Changing an antibody Fv against a Methylotenera carrier domain-containing protein

Target sequence: MGLDIIEFVMAAEKEFGLQLPDNEVSFITTVGEFTNLIHQKLLAKYGLTPCPSNDAVFDKIKALLVKEQGLSASEIQRTSRFVQDLQMD

Starting Fv: VH: QVQLVQSGAEVKKPGASVKVSCKASGYTSGRSSTSWVRQAPGQGIEWMGWIFIDNGLTNYAQKVQGRVTMTTDRSTSTAYMDLRSLRSDDTAVYYCARETETYDDSSGTYYYDEVWGQGTTVTVSS VL: DVVMTQSPLSLPVTLGQPASISCRSSQSAPEWLRDLAKNWFQQRPGQSPRRLIYKLSNRDSGVPDRFSGSGSGTDFTLKISRVEAEDVGFYYCMQTQEPPYTFGGGTKVEIK

Here is the predicted structure of the unmutated complex.
Amino acid sequence: MGLDIIEFVMAAEKEFGLQLPDNEVSFITTVGEFTNLIHQKLLAKYGLTPCPSNDAVFDKIKALLVKEQGLSASEIQRTSRFVQDLQMD
Amino acid sequence: QVQLVQSGAEVKKPGASVKVSCKASGYTSGRSSTSWVRQAPGQGIEWMGWIFIDNGLTNYAQKVQGRVTMTTDRSTSTAYMDLRSLRSDDTAVYYCARETETYDDSSGTYYYDEVWGQGTTVTVSS
Amino acid sequence: DVVMTQSPLSLPVTLGQPASISCRSSQSAPEWLRDLAKNWFQQRPGQSPRRLIYKLSNRDSGVPDRFSGSGSGTDFTLKISRVEAEDVGFYYCMQTQEPPYTFGGGTKVEIK
């Protein structure tokens, strides 16, 4: 994983209060896949009621990408690939 | 409309195990989880953990970690809680509760319902 | 563990009058979770618990609109606008901000 991606994963860990082990993130290539991992981790920790919807998690991840990586919100889709589409190394 | 029916009362010796069942009747179409709590005589409510029905993910209270196993059987719509190495302070009424997430097309949002079983008294005495 | 402190422990009420129960958590929650992790339960005599309120102020299905929840920070409140005879029993707050999830010690509501 490149430095941009490592810094983003660390920011997401801090934002959501989660641990994201390397073996769980190593095959994730799109924003949507990362969103699903975060959402699954939140469900596993908090259960149905306090956990936000998958869409709400995606919106927060998008905001984090804008803030931490200087991306525009319009270029971020669930299908966006971190390396190939968002040019994160 | 879901109803939860739990297995009957149990009397156990210290060191034994107990397995409480919680059978759901009625249709659910959304994601759901079953929580287990217990209530000792004259006491408040203690959370033990929960299990997601569809994938079997669990979260156990640290106090019972290592002694409890929660499972589901989707073919019978039944959740189970197995508590091992019983002690006298495990004497309680054990409840299951099932939460279901439902999408409301008219509002475009989710709502949540929770249904409780009738309770299962477990008495641990020598 | 997060400790949930309820007040009062005993609440004698008059039929048709309002009632209020307070709960305080021993730890704050992250902003995104703060209101989502606040719940209220009722246990009528001889019955299983029943969820009344989830996510601070949302009523569970079939819960009458005389029950409402509100609060901020570590403090939250269950209100009954007009107490009915069927409201007798114990009431518990519960947090889901940090496992293990914990309940308050309970408030006994009874008709005086």

The target was a carrier domain-containing protein from Methylotenera sp., possibly just one domain of it. The starting Fv sat where a helix ending in A44, K45 and Y46 ran into a loop containing G47, L48, T49, P50 and P52. The heavy chain (HC) gathered around L48, the light chain (LC) covered Y46 and P50, and both met T49.

Binder residues carry HC or LC here, and unprefixed residues belong to the target. Numbering is sequential along each chain and follows no antibody scheme. All structures and binding outcomes were computed, and none was checked by experiment. Each candidate was built from and compared with the best design so far, called the reference.

Candidate 1, HC S33T in CDR-H1, was predicted to improve binding and became the reference. The serine had only grazed L48, whereas threonine packed against it. The extra methyl group probably gave that leucine a better nonpolar surface to rest on.

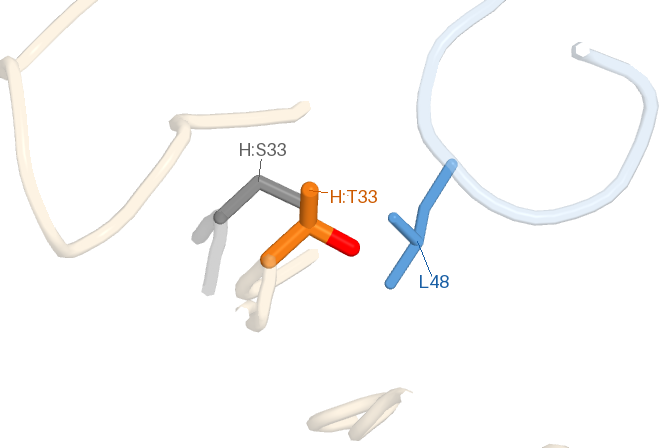
HC S33T beside target L48, with the old side chain in gray, the new one in orange and the target in blue. Throughout, dashed lines are the polar contacts of just the one model drawn; some don't hold up in repeat predictions, and the text doesn't count them.

Candidate 2 carried HC N59P in CDR-H2 and was predicted to impair binding. The asparagine had hydrogen-bonded to the K45 backbone, while proline, which has no hydrogen-bond donor, made no lasting contact. A new salt bridge between LC E31 and K60 apparently did not compensate, and the change was dropped.

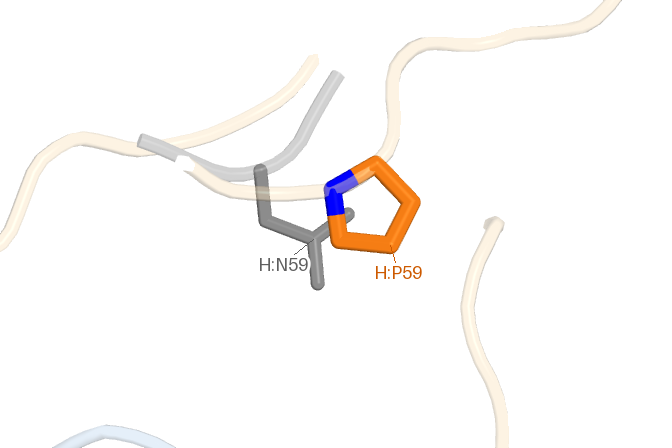
HC N59P, with the old binder laid onto the new pose and no target residue near enough to draw.

Pairing HC E99D with LC W32F in candidate 3 left predicted binding about the same. In CDR-H3, the shorter acid kept the hydrogen bond to T49 but stopped packing against L48 and T49. In CDR-L1, phenylalanine covered F16, L42, Y46 and P52 as tryptophan had, without its bond to the E15 backbone. The reference stood.

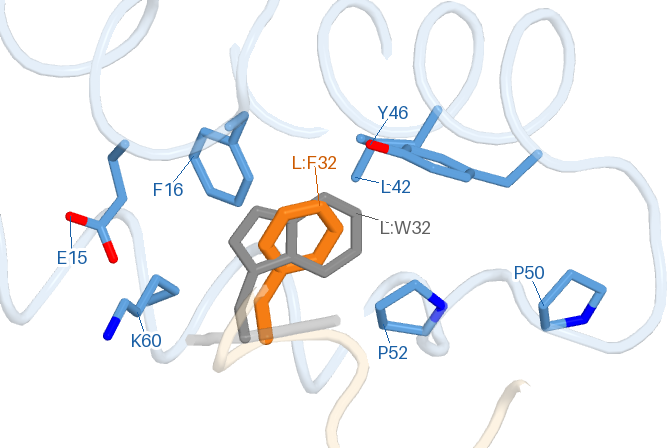
LC W32F among target E15, F16, L42, Y46 and P52.

Candidate 4 combined LC P30H with LC Y101R and was predicted to improve binding greatly. In CDR-L1, histidine replaced a proline that had no stable contact, bonding to the K14 and E15 backbone and lying against E15 and F16. In CDR-L3, arginine gave up the tyrosine's packing against Y46 but kept the bond to its backbone and also reached the T49 backbone. A long hydrogen-bond donor suits the carbonyls often exposed around a helix end, though this candidate could not separate the two changes. Both were carried forward.

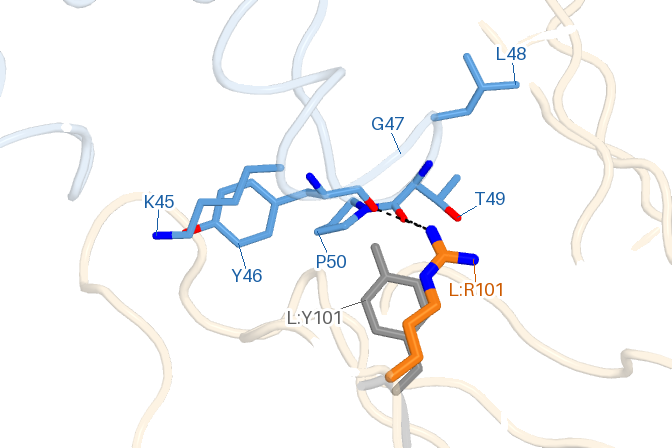
LC Y101R along the target stretch from K45 to P50.

HC E99D alone, candidate 5, made little difference to predicted binding and was not kept. Aspartate still bonded to T49 and touched L48, although its packing against T49 disappeared, as did that of HC T33 against L48. This suggested that the hydrogen bond mattered more than the length of the acid.

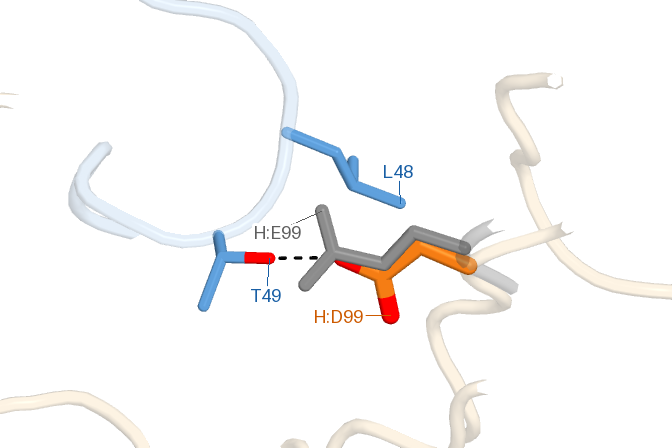
HC E99D next to target L48 and T49.

In candidate 6, LC L33Y in CDR-L1 was predicted to impair binding. Leucine had rested against Y46 and P50. Tyrosine left P50, packed against L42, Y46 and P52, and bonded to the F16 backbone. Meanwhile LC W32 lost its own F16 bond and its hold on L42 and Y46, moving to A56, V57 and K60. The larger ring seemed to displace a neighbour while abandoning the leucine's job, and the leucine stayed.

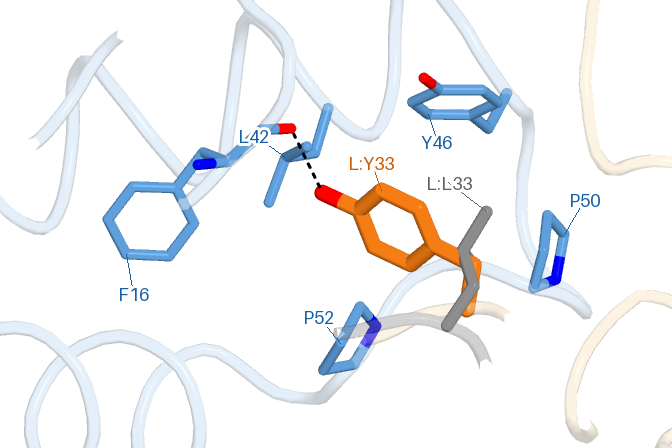
LC L33Y with target F16, L42, Y46, P50 and P52.

Predicted binding was essentially unchanged by LC L36D in candidate 7, so the reference remained. This CDR-L1 leucine had only brushed P50, and aspartate was similarly marginal near T49 and P50. Elsewhere, LC H30 lost its K14 backbone bond and its packing against E15 and F16, at no evident net cost.

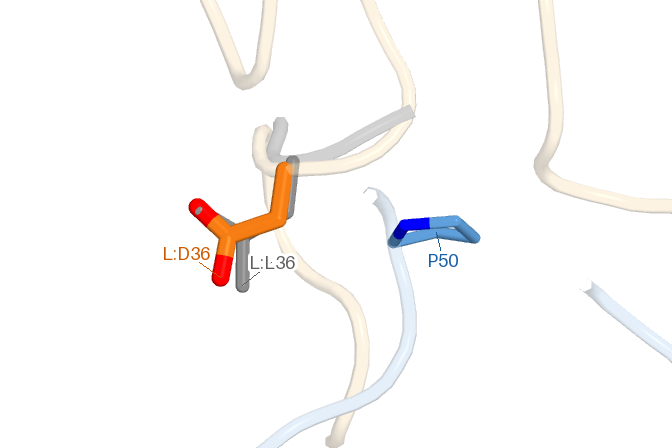
LC L36D near target P50.

Candidate 8, HC Y110L in CDR-H3, also had no clear effect on predicted binding and was set aside. Either side chain lay against S53, so a ring seemed unnecessary there. A new bond from HC Y112 to the C51 backbone brought no apparent benefit.

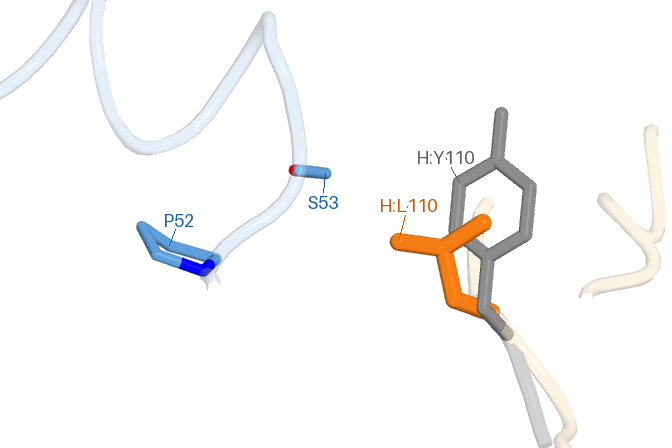
HC Y110L beside target P52 and S53.

Together, LC W32F and LC L36D in candidate 9 were predicted to improve binding, and both entered the reference. Phenylalanine lost the tryptophan's bond to the F16 backbone but preserved the packing against F16, L42, Y46 and P52. Aspartate now sat against P50, and LC T96 gained a bond to the T49 backbone. Each change had appeared in a neutral candidate, so perhaps the smaller pair let the light chain settle better onto the target loop. However, LC W32F was never tried alone, which left its independent effect unknown.

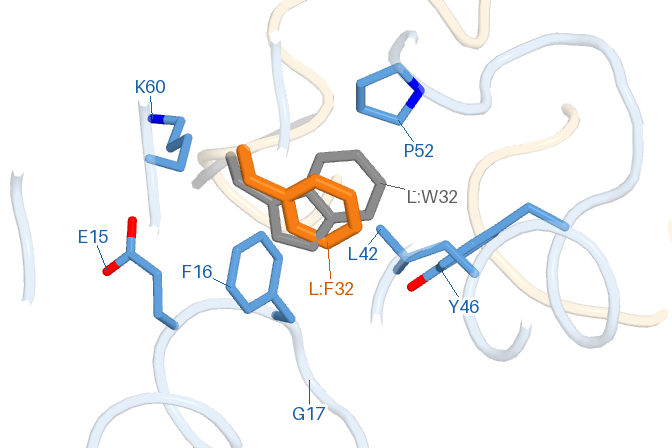
LC W32F with nearby target residues, including F16, L42, Y46 and P52.

Candidate 10, LC R101Q, was predicted to impair binding severely and was rejected. Arginine had bridged the Y46 and T49 backbone, whereas glutamine hardly reached Y46. Packing also lapsed between HC E101 and L48, LC H30 and E15, and LC K55 and P50, although LC Y54 picked up T49. The shorter, neutral side chain probably could not tie the helix end and loop to the antibody.

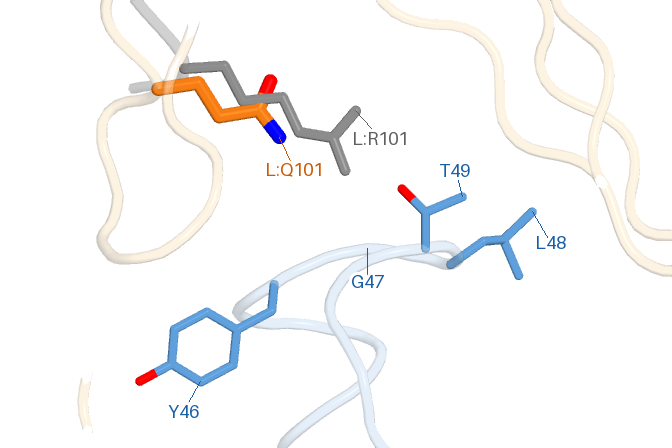
LC R101Q facing target Y46, G47, L48 and T49.

LC P99Y in CDR-L3, candidate 11, was predicted to impair binding. Tyrosine retained the proline's contact with K45 and added a bond to its backbone, but HC N59 lost its backbone bonds to A44 and K45, and HC R31 came off L48. The bulky ring may have disturbed the heavy chain's grip on the helix end, outweighing new light-chain contacts with T49 and K60. Proline was retained.

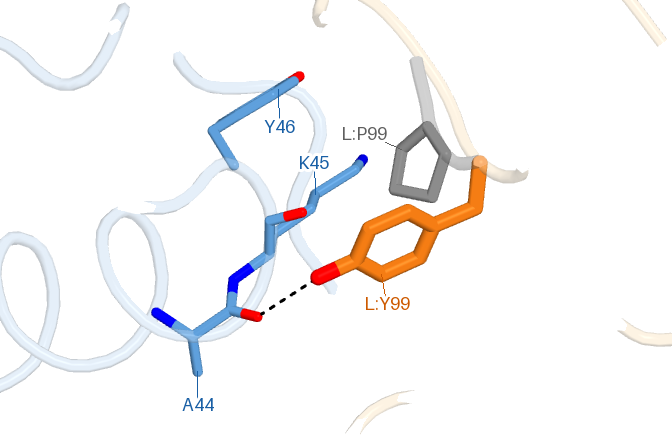
LC P99Y beside target A44, K45 and Y46.

With LC H30W, candidate 12 was predicted to improve binding and took over as the reference. Histidine had bonded to the K14 backbone and touched E15 and F16. Tryptophan instead spread across F16, L42 and Y46, while LC F32 moved from F16 and L42 to A56, V57 and K60. HC L57 lost contact with A44. The broad indole probably covered this hydrophobic patch well. LC position 32 had shifted similarly in candidate 6, so that movement alone was unlikely to explain the gain.

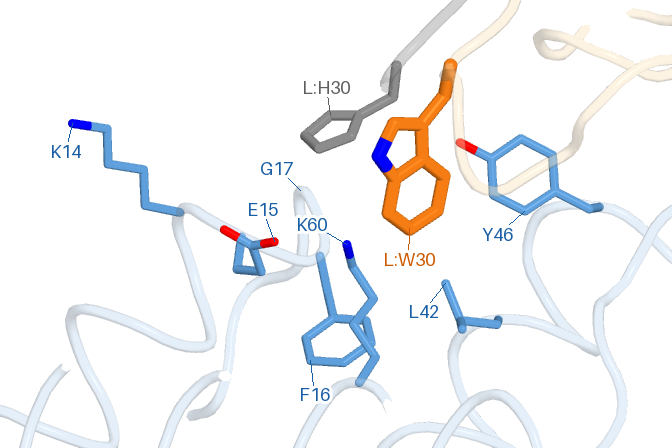
LC H30W among target K14, E15, F16, L42 and Y46.

Candidate 13 joined HC T33V to HC E99A, a pair predicted to impair binding and therefore discarded. Valine met L48 as threonine had, but alanine lost the glutamate's hydrogen bond and packing at T49 and scarcely reached L48. LC W30 also slipped off F16, L42 and Y46 toward G17. Removing the acid looked the likelier cause, though neither change was isolated.

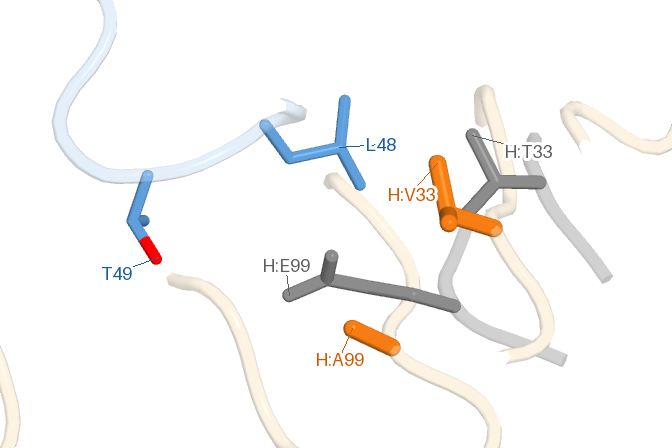
HC E99A and HC T33V around target L48 and T49.

In candidate 14, LC D36G plus LC T96K was predicted to impair binding. Glycine reduced the aspartate's packing against P50 to a faint touch. In CDR-L3, lysine kept the threonine's contacts with P50 and the T49 backbone and also bonded to the T49 side chain. Yet LC R101 lost its T49 bond, and LC A37 left P50. Either crowding of positive charges or a looser CDR-L1 could have been responsible, and neither change was kept.

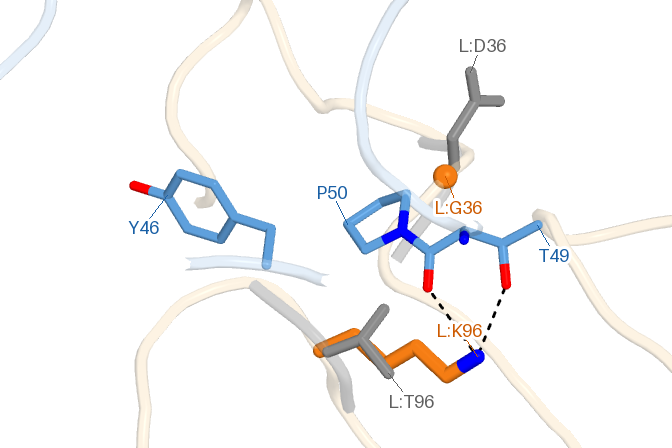
LC T96K and LC D36G with target Y46, T49 and P50.

HC S32T and HC Y112M made up candidate 15, which was predicted to impair binding and was dropped. The CDR-H1 position stayed at the fringe of L48 with either residue. In CDR-H3, methionine held L48 but lost the tyrosine's contact with T49. LC W30 again left its patch, with LC F32 returning to F16 and L42. Losing the tyrosine ring was a plausible cause, but the pairing left that open.

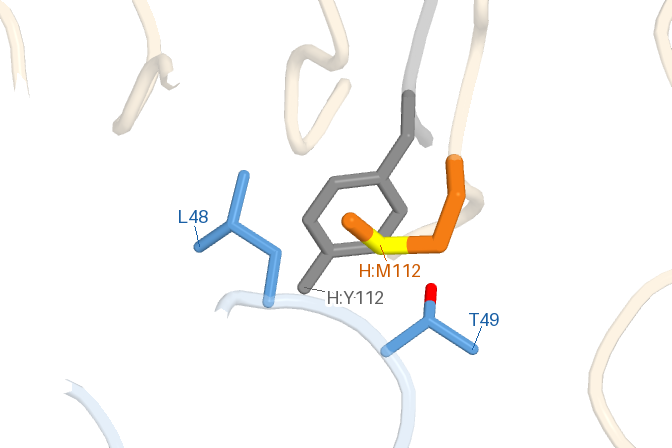
HC Y112M beside target L48 and T49.

Candidate 16, HC Y112G, was predicted to impair binding sharply, so the tyrosine stayed. Its packing against L48 and T49 shrank to a glancing contact with T49. HC F52 moved from L48 to A44, and LC W30 lost F16 and L42 while gaining a bond to Y46. The ring probably supported the wider pose as well as the target loop.

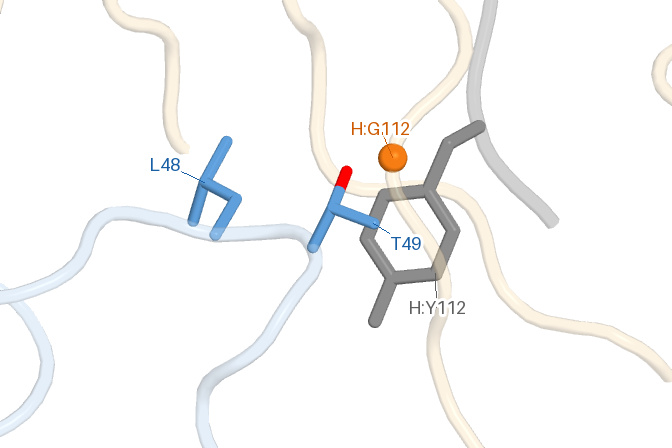
HC Y112G with target L48 and T49.

For candidate 17, LC P99V was predicted to impair binding, and the reference held. Valine made only slight contact with K45, where proline had packed, and LC W30 left F16, L42 and Y46. New heavy-chain contacts with A44 and G47 did not appear to offset this. Since tyrosine had also fared worse here, proline's constraint on the shape of CDR-L3 may have been what mattered.

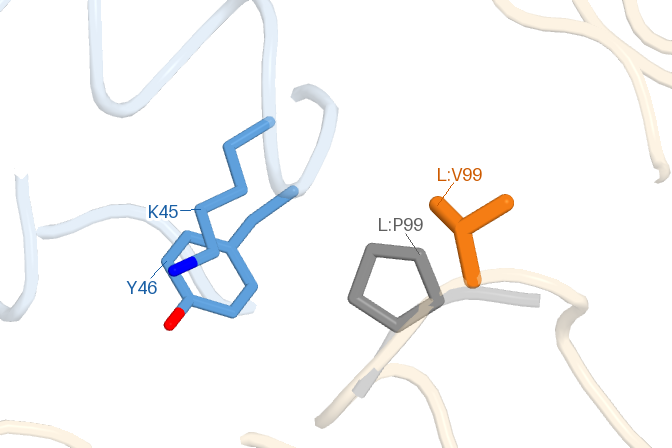
LC P99V next to target K45 and Y46.

The best design overall was candidate 12, which differed from the start by HC S33T, LC P30W, LC W32F, LC L36D and LC Y101R. Together these changes were predicted to improve binding greatly, and the interface was modelled with confidence.

Final Fv: VH: QVQLVQSGAEVKKPGASVKVSCKASGYTSGRSTTSWVRQAPGQGIEWMGWIFIDNGLTNYAQKVQGRVTMTTDRSTSTAYMDLRSLRSDDTAVYYCARETETYDDSSGTYYYDEVWGQGTTVTVSS VL: DVVMTQSPLSLPVTLGQPASISCRSSQSAWEFLRDDAKNWFQQRPGQSPRRLIYKLSNRDSGVPDRFSGSGSGTDFTLKISRVEAEDVGFYYCMQTQEPPRTFGGGTKVEIK

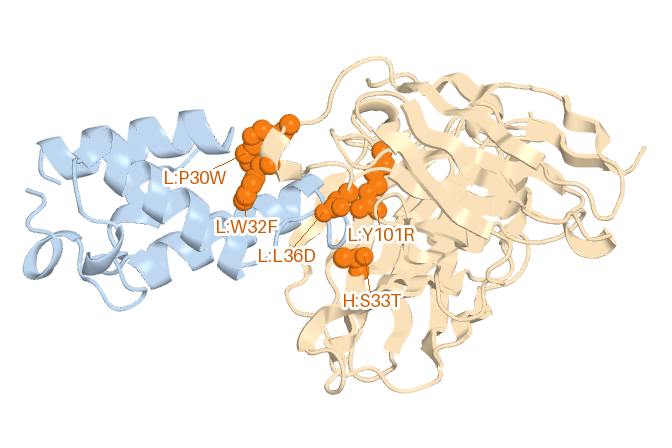
The whole final complex, with the target in pale blue, the binder in pale orange and the side chains that differ from the start as orange spheres.

The predictions favored a binder that enclosed the target's L48 to P50 stretch and hydrogen-bonded to the backbone around the preceding helix end. L48 was best served by a small branched residue at HC T33 alongside the rings of HC F52 and HC Y112. T49 took an acid at HC position 99, with glutamate and aspartate about equal. The backbone bonds came from a long donor at LC R101 and shorter polar groups at HC N59 and LC T96. On the neighbouring surface, the models preferred a large aromatic at LC W30 over F16, L42 and Y46, a smaller ring at LC F32 toward P52 and the A56 to K60 stretch, and a leucine at LC position 33 against P50, accompanied by LC D36. They disfavored shortening LC R101, stripping HC Y112, putting proline at HC position 59 or replacing LC P99. They also argued against larger side chains that gained a hydrogen bond at the expense of a neighbour's.